The starting design is a 120-residue nanobody that sits against a helical face of Cmr5, a CRISPR type III-B/RAMP module-associated protein from the Terrabacteria group, and reaches toward its C-terminal tail. All complexes described here are models, and every binding outcome is a prediction drawn from them, not a measurement.

Target sequence: MSLVTRAQQDMKKALELVRSLENEDAEVKNIYGGLCHNFPILVRQSGLCQALAFSADKASGEGHRARAHQKLLEHVAAILGAKNALETVQGADAIGYMHHTRRVLSAWVYFKRFAASVLGVHTGGRDAGQ

Starting binder sequence: DVQLVESGGGLVQAGGSLRLSCAASGFTSTGLFEYWGRQAPGKGREWVSGIFPDDGDTAYASSVKGRFTISRDNAKNTLYLQMNNLKPEDTALYYCARLAYDGSDLVTYWGQGTQVTVSS

Predicted starting complex, target first:
Amino acid sequence: MSLVTRAQQDMKKALELVRSLENEDAEVKNIYGGLCHNFPILVRQSGLCQALAFSADKASGEGHRARAHQKLLEHVAAILGAKNALETVQGADAIGYMHHTRRVLSAWVYFKRFAASVLGVHTGGRDAGQ
Amino acid sequence: DVQLVESGGGLVQAGGSLRLSCAASGFTSTGLFEYWGRQAPGKGREWVSGIFPDDGDTAYASSVKGRFTISRDNAKNTLYLQMNNLKPEDTALYYCARLAYDGSDLVTYWGQGTQVTVSS
């Protein structure tokens, strides 16, 4: 039995999670793609806890935007191996918080790319070879 | 120069088969994730199938699972898509792509595509 690296695990998990949105409403997919681009920016600017709290507030409503934020929160929870992303981050000590932040930022590189490639939505990333 | 070049498209009757090839040149290694997508006239891009070259793990869109098979020939640095039981809704420009590092940046490389037309 071989072990895969944490990065390989997160890349495969990101693909699985993004694929789960394949049949969502087109507007939900479009909003989710924008969130994949903007979420890591908000994490770097305001911190992981504040970025998650922002999405939790938006997810509490109805409609396509709320559903996209709900999916983002579910996907962060899955990457962190947590039942609830915001509660987990709120409860973390300083070292745990730093590890959660690093894990999320590293994984969201893959989410951004897979949203573009799998869902066919714009995420604002750089493409090459064309 | 890096380049992805697709071939093997054409006109085929419904129920038929085609095998697409994607030759990669100028790359020093495999991609992290290599895949096929397609674009039908007047529609957005649709992901079809992907493979992780490091361990050969594969994934398929629900619309093609069971009919299409992705594979890779490491010696030729070539990605394949075997398409069986083709349907008119499979008509599209099929392109290969790969996710790979360019230095520290994670970048998507695209081919120009090969046309597949399935007649009823």

Numbering runs sequentially along each chain and follows no antibody scheme. The binder's Leu32 and Phe33 in CDR1 and Phe52 in CDR2 cover a hydrophobic patch formed by target Met11, Leu15 and Phe114, while framework Trp47 rests on target Arg19 and Val118. Aspartates in CDR2 meet target Gln8 and Lys12. CDR3 lies across target Val109, Tyr110 and Arg113 and continues along the tail from Arg126 to Ala128. This design is the first incumbent, and each trial is built on and compared with the incumbent of the moment.

Trial 1 makes Asp102Glu + Val107Thr in CDR3, where the aspartate forms a salt bridge with target Arg126 and the valine lies against target Arg126, Asp127 and Ala128. Predicted binding is reduced. The variant cannot be placed reliably on the target, so contacts offer no explanation.

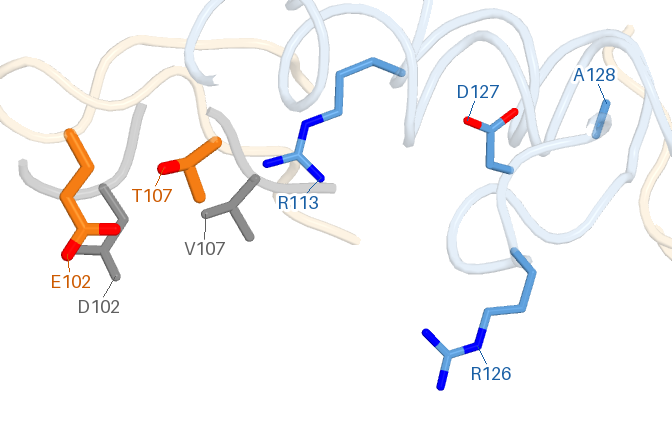
Asp102Glu + Val107Thr near target Arg113, Arg126, Asp127 and Ala128, with old side chains in gray, new ones in orange and target residues in blue. Throughout, dashed lines are the polar contacts of just the one model drawn; some don't hold up in repeat predictions, and the text doesn't count them.

Trial 2 is Ala59Trp + Thr108His. Ala59 in CDR2 touches target Arg19, and Thr108 in CDR3 shares a backbone hydrogen bond with target Ala128. The calculation disfavors the pair and yields no dependable binding geometry. Both replacements add bulk, so crowding at either site is plausible.

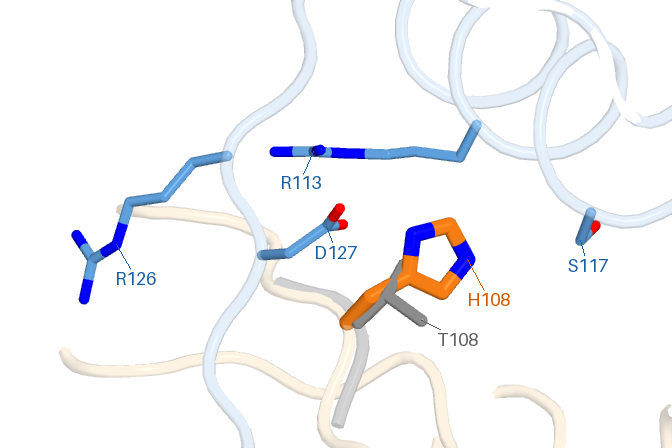
Thr108His with target Arg113, Ser117, Arg126 and Asp127.

Trial 3 introduces Asp55Tyr + Leu106Tyr. Asp55 in CDR2 pairs with target Lys12, while Leu106 in CDR3 nestles among target Val109, Tyr110 and Arg113. The variant is a far poorer predicted binder, and its placement is uncertain. A lost charge pair, an oversized ring in the leucine's site, or both could be responsible.

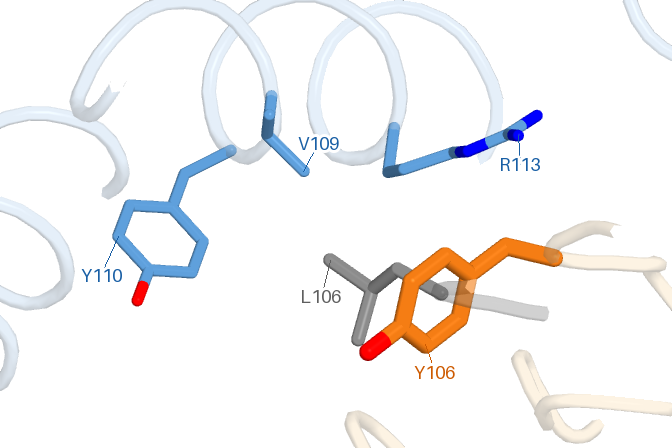
Leu106Tyr beside target Val109, Tyr110 and Arg113.

Trial 4 tests Thr108Tyr alone, at the position whose backbone bonds to target Ala128. Predicted binding is greatly reduced. No trustworthy pose emerges, but one inference, consistent with the earlier histidine, is that a ring fits poorly beside the tail.

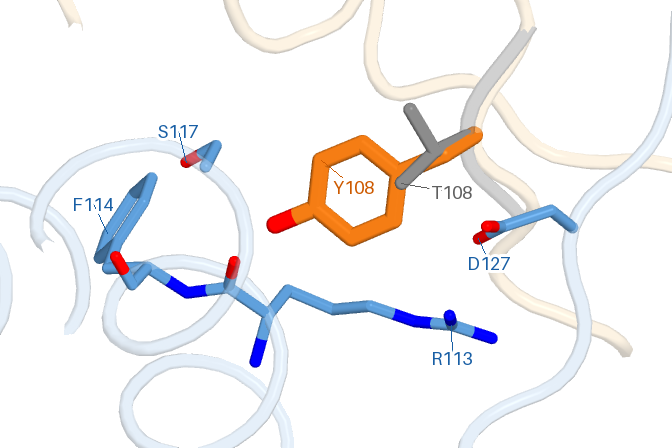
Thr108Tyr laid onto the earlier design's pose, with target Arg113, Phe114, Ser117 and Asp127.

Trial 5 isolates Asp102Glu, lengthening the side chain that pairs with target Arg126. Predicted binding is essentially unchanged, and the incumbent stays. The glutamate only grazes Arg126, which suggests that this salt bridge contributes little. The loss in trial 1 therefore probably involves Val107Thr, alone or in combination.

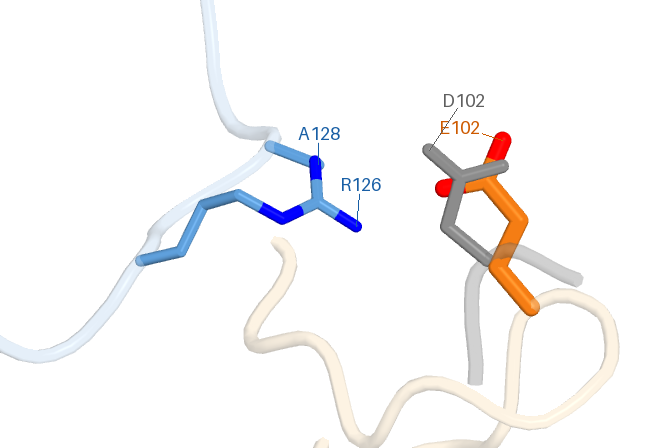
Asp102Glu with target Arg126 and Ala128.

In trial 6, Asp55Lys reverses the charge of a salt-bridge partner of target Lys12. The replacement is computed to be strongly unfavorable. The modeled complex is unreliable, but trading attraction for repulsion is a likely cause, and a need for the carboxylate would also fit trial 3.

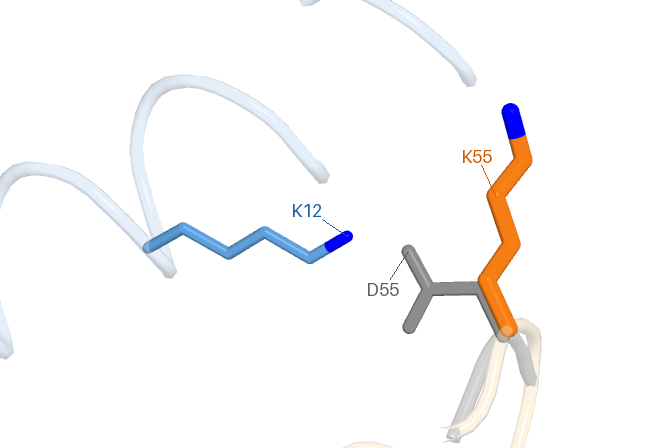
Asp55Lys beside target Lys12.

Trial 7 combines Pro53Ala + Ala100Val, in CDR2 and CDR3 respectively, where neither original residue keeps a steady contact with the target. The variant is predicted to bind much more weakly. It has no well-defined pose, and contacts do not explain the loss. Removing a rigid proline or adding a branched valine may alter the loop shapes that position neighboring residues.

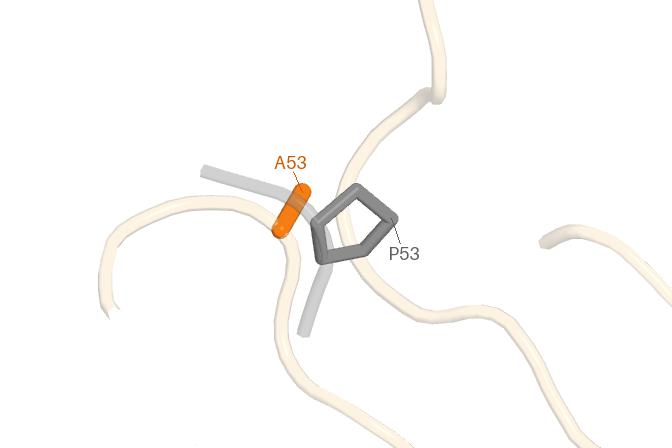
Pro53Ala, with no target residue close enough to be drawn.

Trial 8 makes Tyr35Thr in CDR1, where the tyrosine leans on target Ser117. The calculation strongly disfavors it and cannot settle on a placement. Threonine may be too short to fill the space the ring occupies.

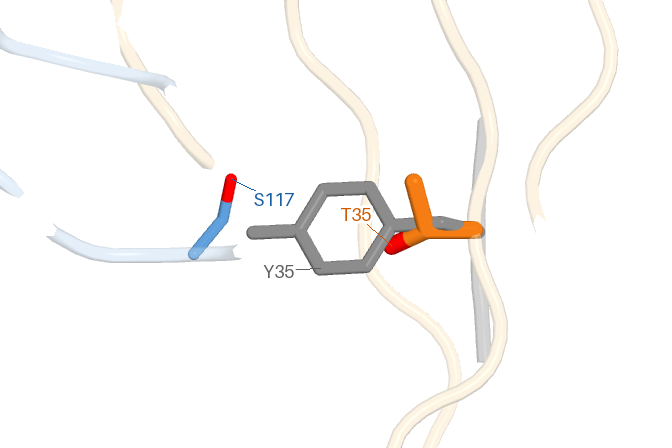
Tyr35Thr next to target Ser117.

Trial 9 is Leu99Tyr, at a CDR3 position that rests against target Arg113. Predicted binding is improved, and the variant becomes the incumbent. The tyrosine contacts target Met11, Arg113, Phe114 and Ser117, and forms hydrogen bonds to Ser117 and the backbone of Arg113. It probably suits this site because its ring covers more of the helical surface while its hydroxyl finds polar partners.

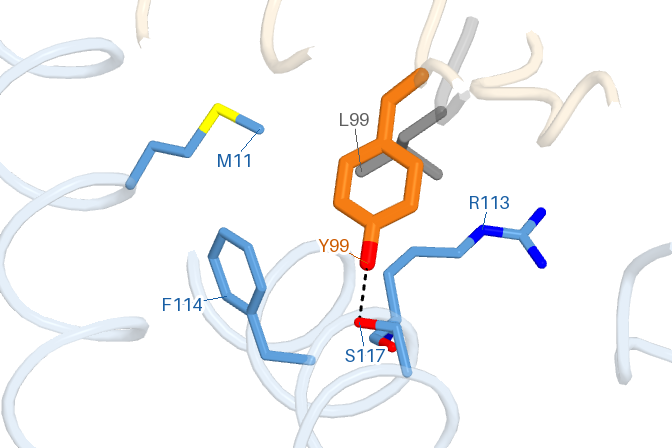
Leu99Tyr among target Met11, Arg113, Phe114 and Ser117.

Trial 10 makes Tyr101Arg in CDR3, where the tyrosine only brushes target Tyr110. The result is a better predicted binder, so Arg101 is carried forward with Tyr99. The arginine forms a hydrogen bond to Tyr110, presumably because its long, flexible side chain reaches a position that the stiff ring cannot.

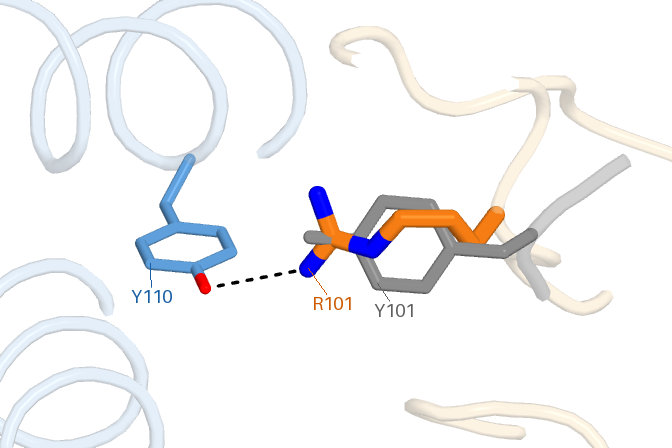
Tyr101Arg beside target Tyr110.

Trial 11 introduces Asp57Ser + Thr108Asp. Asp57 in CDR2 forms a salt bridge with target Lys12, while Thr108 by now only skims target Arg113, Asp127 and Ala128. The calculation favors the pair, and both replacements enter the incumbent. Ser57 hardly meets Lys12 and Asp108 has no lasting contact, but binder Asp54 gains a salt bridge to Lys12, and binder Tyr99 settles against target Ser117. The benefit may thus be indirect, and it cannot be assigned to either replacement alone.

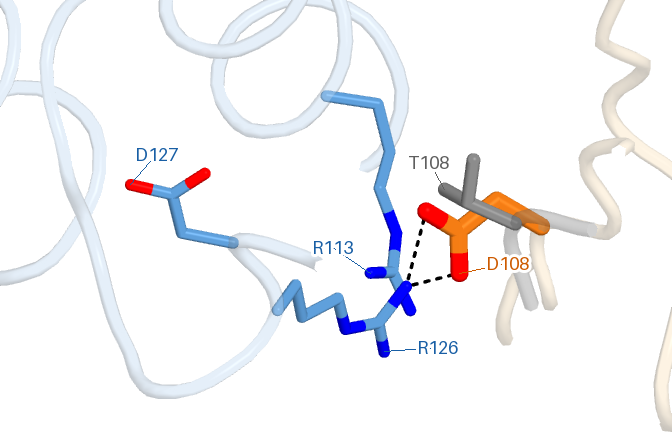
Thr108Asp with target Arg113, Arg126 and Asp127.

Trial 12 tests Ala59Lys + Tyr99Ser. Ala59 touches target Arg19, and Tyr99 engages target Arg113, Phe114 and Ser117. Predicted binding is sharply reduced. The binder shifts, with Lys59 against target Glu22 but close to the like charge of target Lys29. Ser99 keeps contact with Phe114 and a hydrogen bond to Ser117 but loses Arg113. Binder Phe33 slides from target Leu15 and Phe114 to Ser117 and Val118, and binder Trp47 leaves Arg19. Charge repulsion and the missing ring could each contribute.

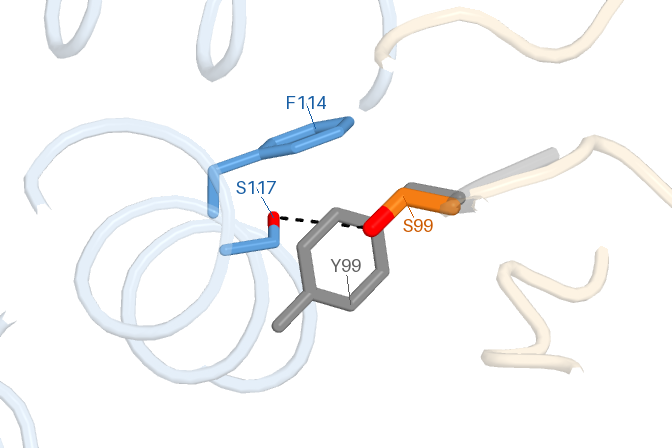
Tyr99Ser with target Phe114 and Ser117, the old binder laid onto the new pose.

Trial 13 makes Asp108Ser, replacing a residue that has no consistent partner on the target. Predicted binding stays about the same, and the incumbent keeps Asp108. The serine makes only glancing contact with target Arg113, so a negative charge here appears dispensable.

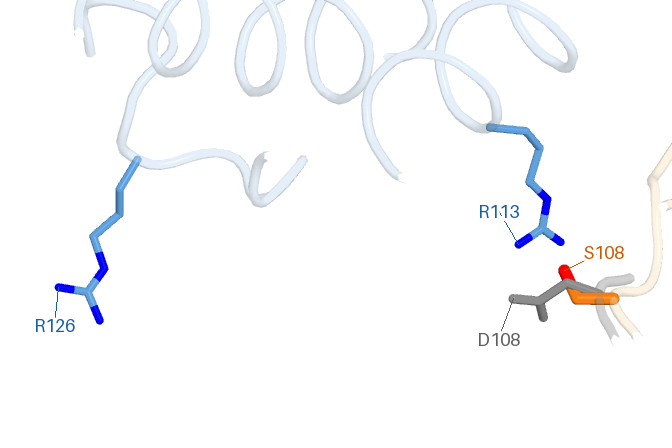
Asp108Ser near target Arg113 and Arg126.

Trial 14 combines Leu32Thr + Asp105Gly. Leu32 lies on target Met11, and Asp105 in CDR3, originally paired with target Arg126, now forms a salt bridge with target Arg113. The combination is computed to be unfavorable. Thr32 scarcely reaches target Gln8 and Met11, and Gly105 holds no steady contact, although binder Asp108 takes over the pairing with Arg113. Lost hydrophobic contact, a looser loop or a less useful salt bridge may underlie the result.

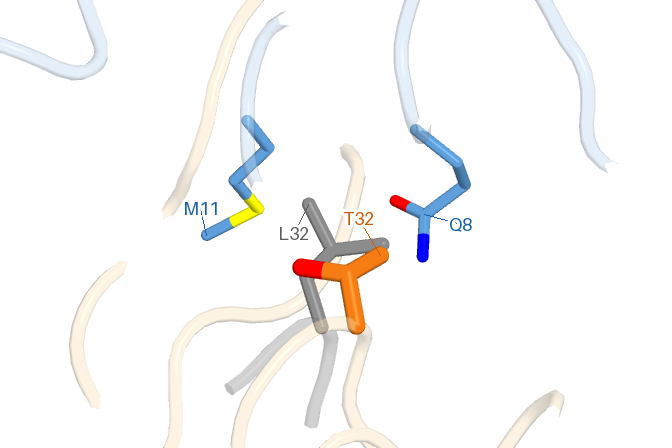
Leu32Thr beside target Gln8 and Met11.

In trial 15, Tyr99Phe removes the hydroxyl from the residue that hydrogen-bonds to target Ser117 and the backbone of target Arg113. The variant is predicted to bind more weakly. The ring still lies on target Arg113 and Phe114, but the hydrogen bonds and the Ser117 contact disappear, and the salt bridge to Arg113 passes from binder Asp105 to Asp108. Tyrosine's advantage over both leucine and phenylalanine therefore seems to depend at least partly on its hydroxyl.

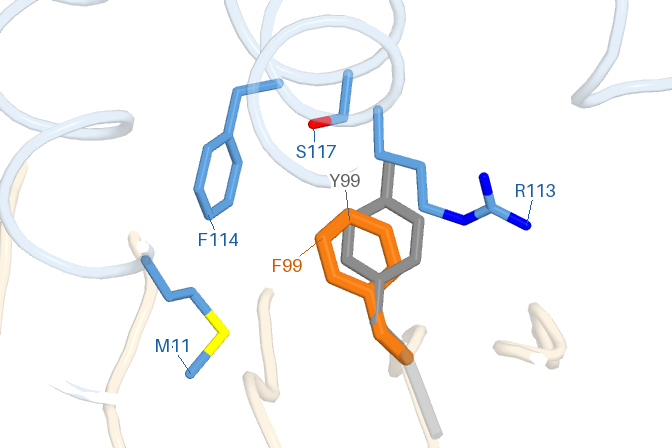
Tyr99Phe among target Met11, Arg113, Phe114 and Ser117.

The best design overall is the incumbent from trial 11, which carries Asp57Ser + Leu99Tyr + Tyr101Arg + Thr108Asp. It is predicted to bind much more tightly than the starting design, and its interface is modeled with confidence.

Final binder sequence: DVQLVESGGGLVQAGGSLRLSCAASGFTSTGLFEYWGRQAPGKGREWVSGIFPDDGSTAYASSVKGRFTISRDNAKNTLYLQMNNLKPEDTALYYCARYARDGSDLVDYWGQGTQVTVSS

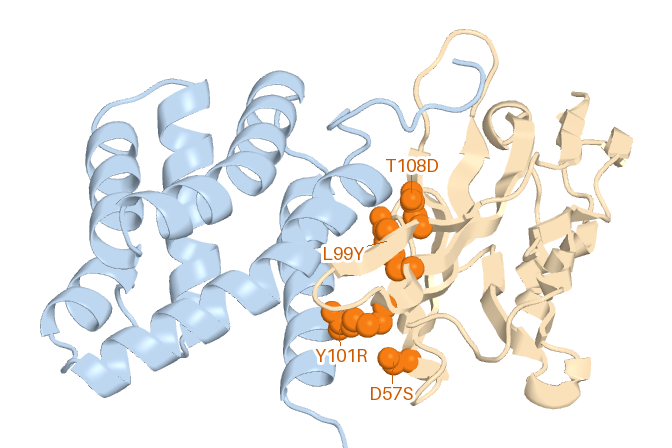
The whole final complex, with the target in pale blue, the binder in pale orange and the side chains that differ from the start as orange spheres.

Against this target, the predictions favor a binder that grips the helices, as the final design keeps no steady contact with the tail. The clearest preferences are for tyrosine at binder position 99, offering both a ring and a hydroxyl to target Arg113, Phe114 and Ser117, and for arginine at 101, reaching target Tyr110. Around them, binder Leu32, Phe33, Tyr35, Trp47, Phe52 and Leu106 supply hydrophobic and aromatic packing, although only Tyr35 is tested alone. Acidic side chains at binder positions 54 and 55 complement target Lys12, and another at 105 complements target Arg113.

The predictions disfavor a positive charge at binder position 55, a short side chain at 35 and loss of the hydroxyl at 99. At 108, aspartate and serine serve about equally, whereas a bulky ring is disfavored in the starting design. Evidence from paired replacements is less certain, but it cautions against enlarging binder Ala59 or Leu106, making Val107 polar, trimming Leu32 and Asp105, or disturbing the loops at Pro53 and Ala100.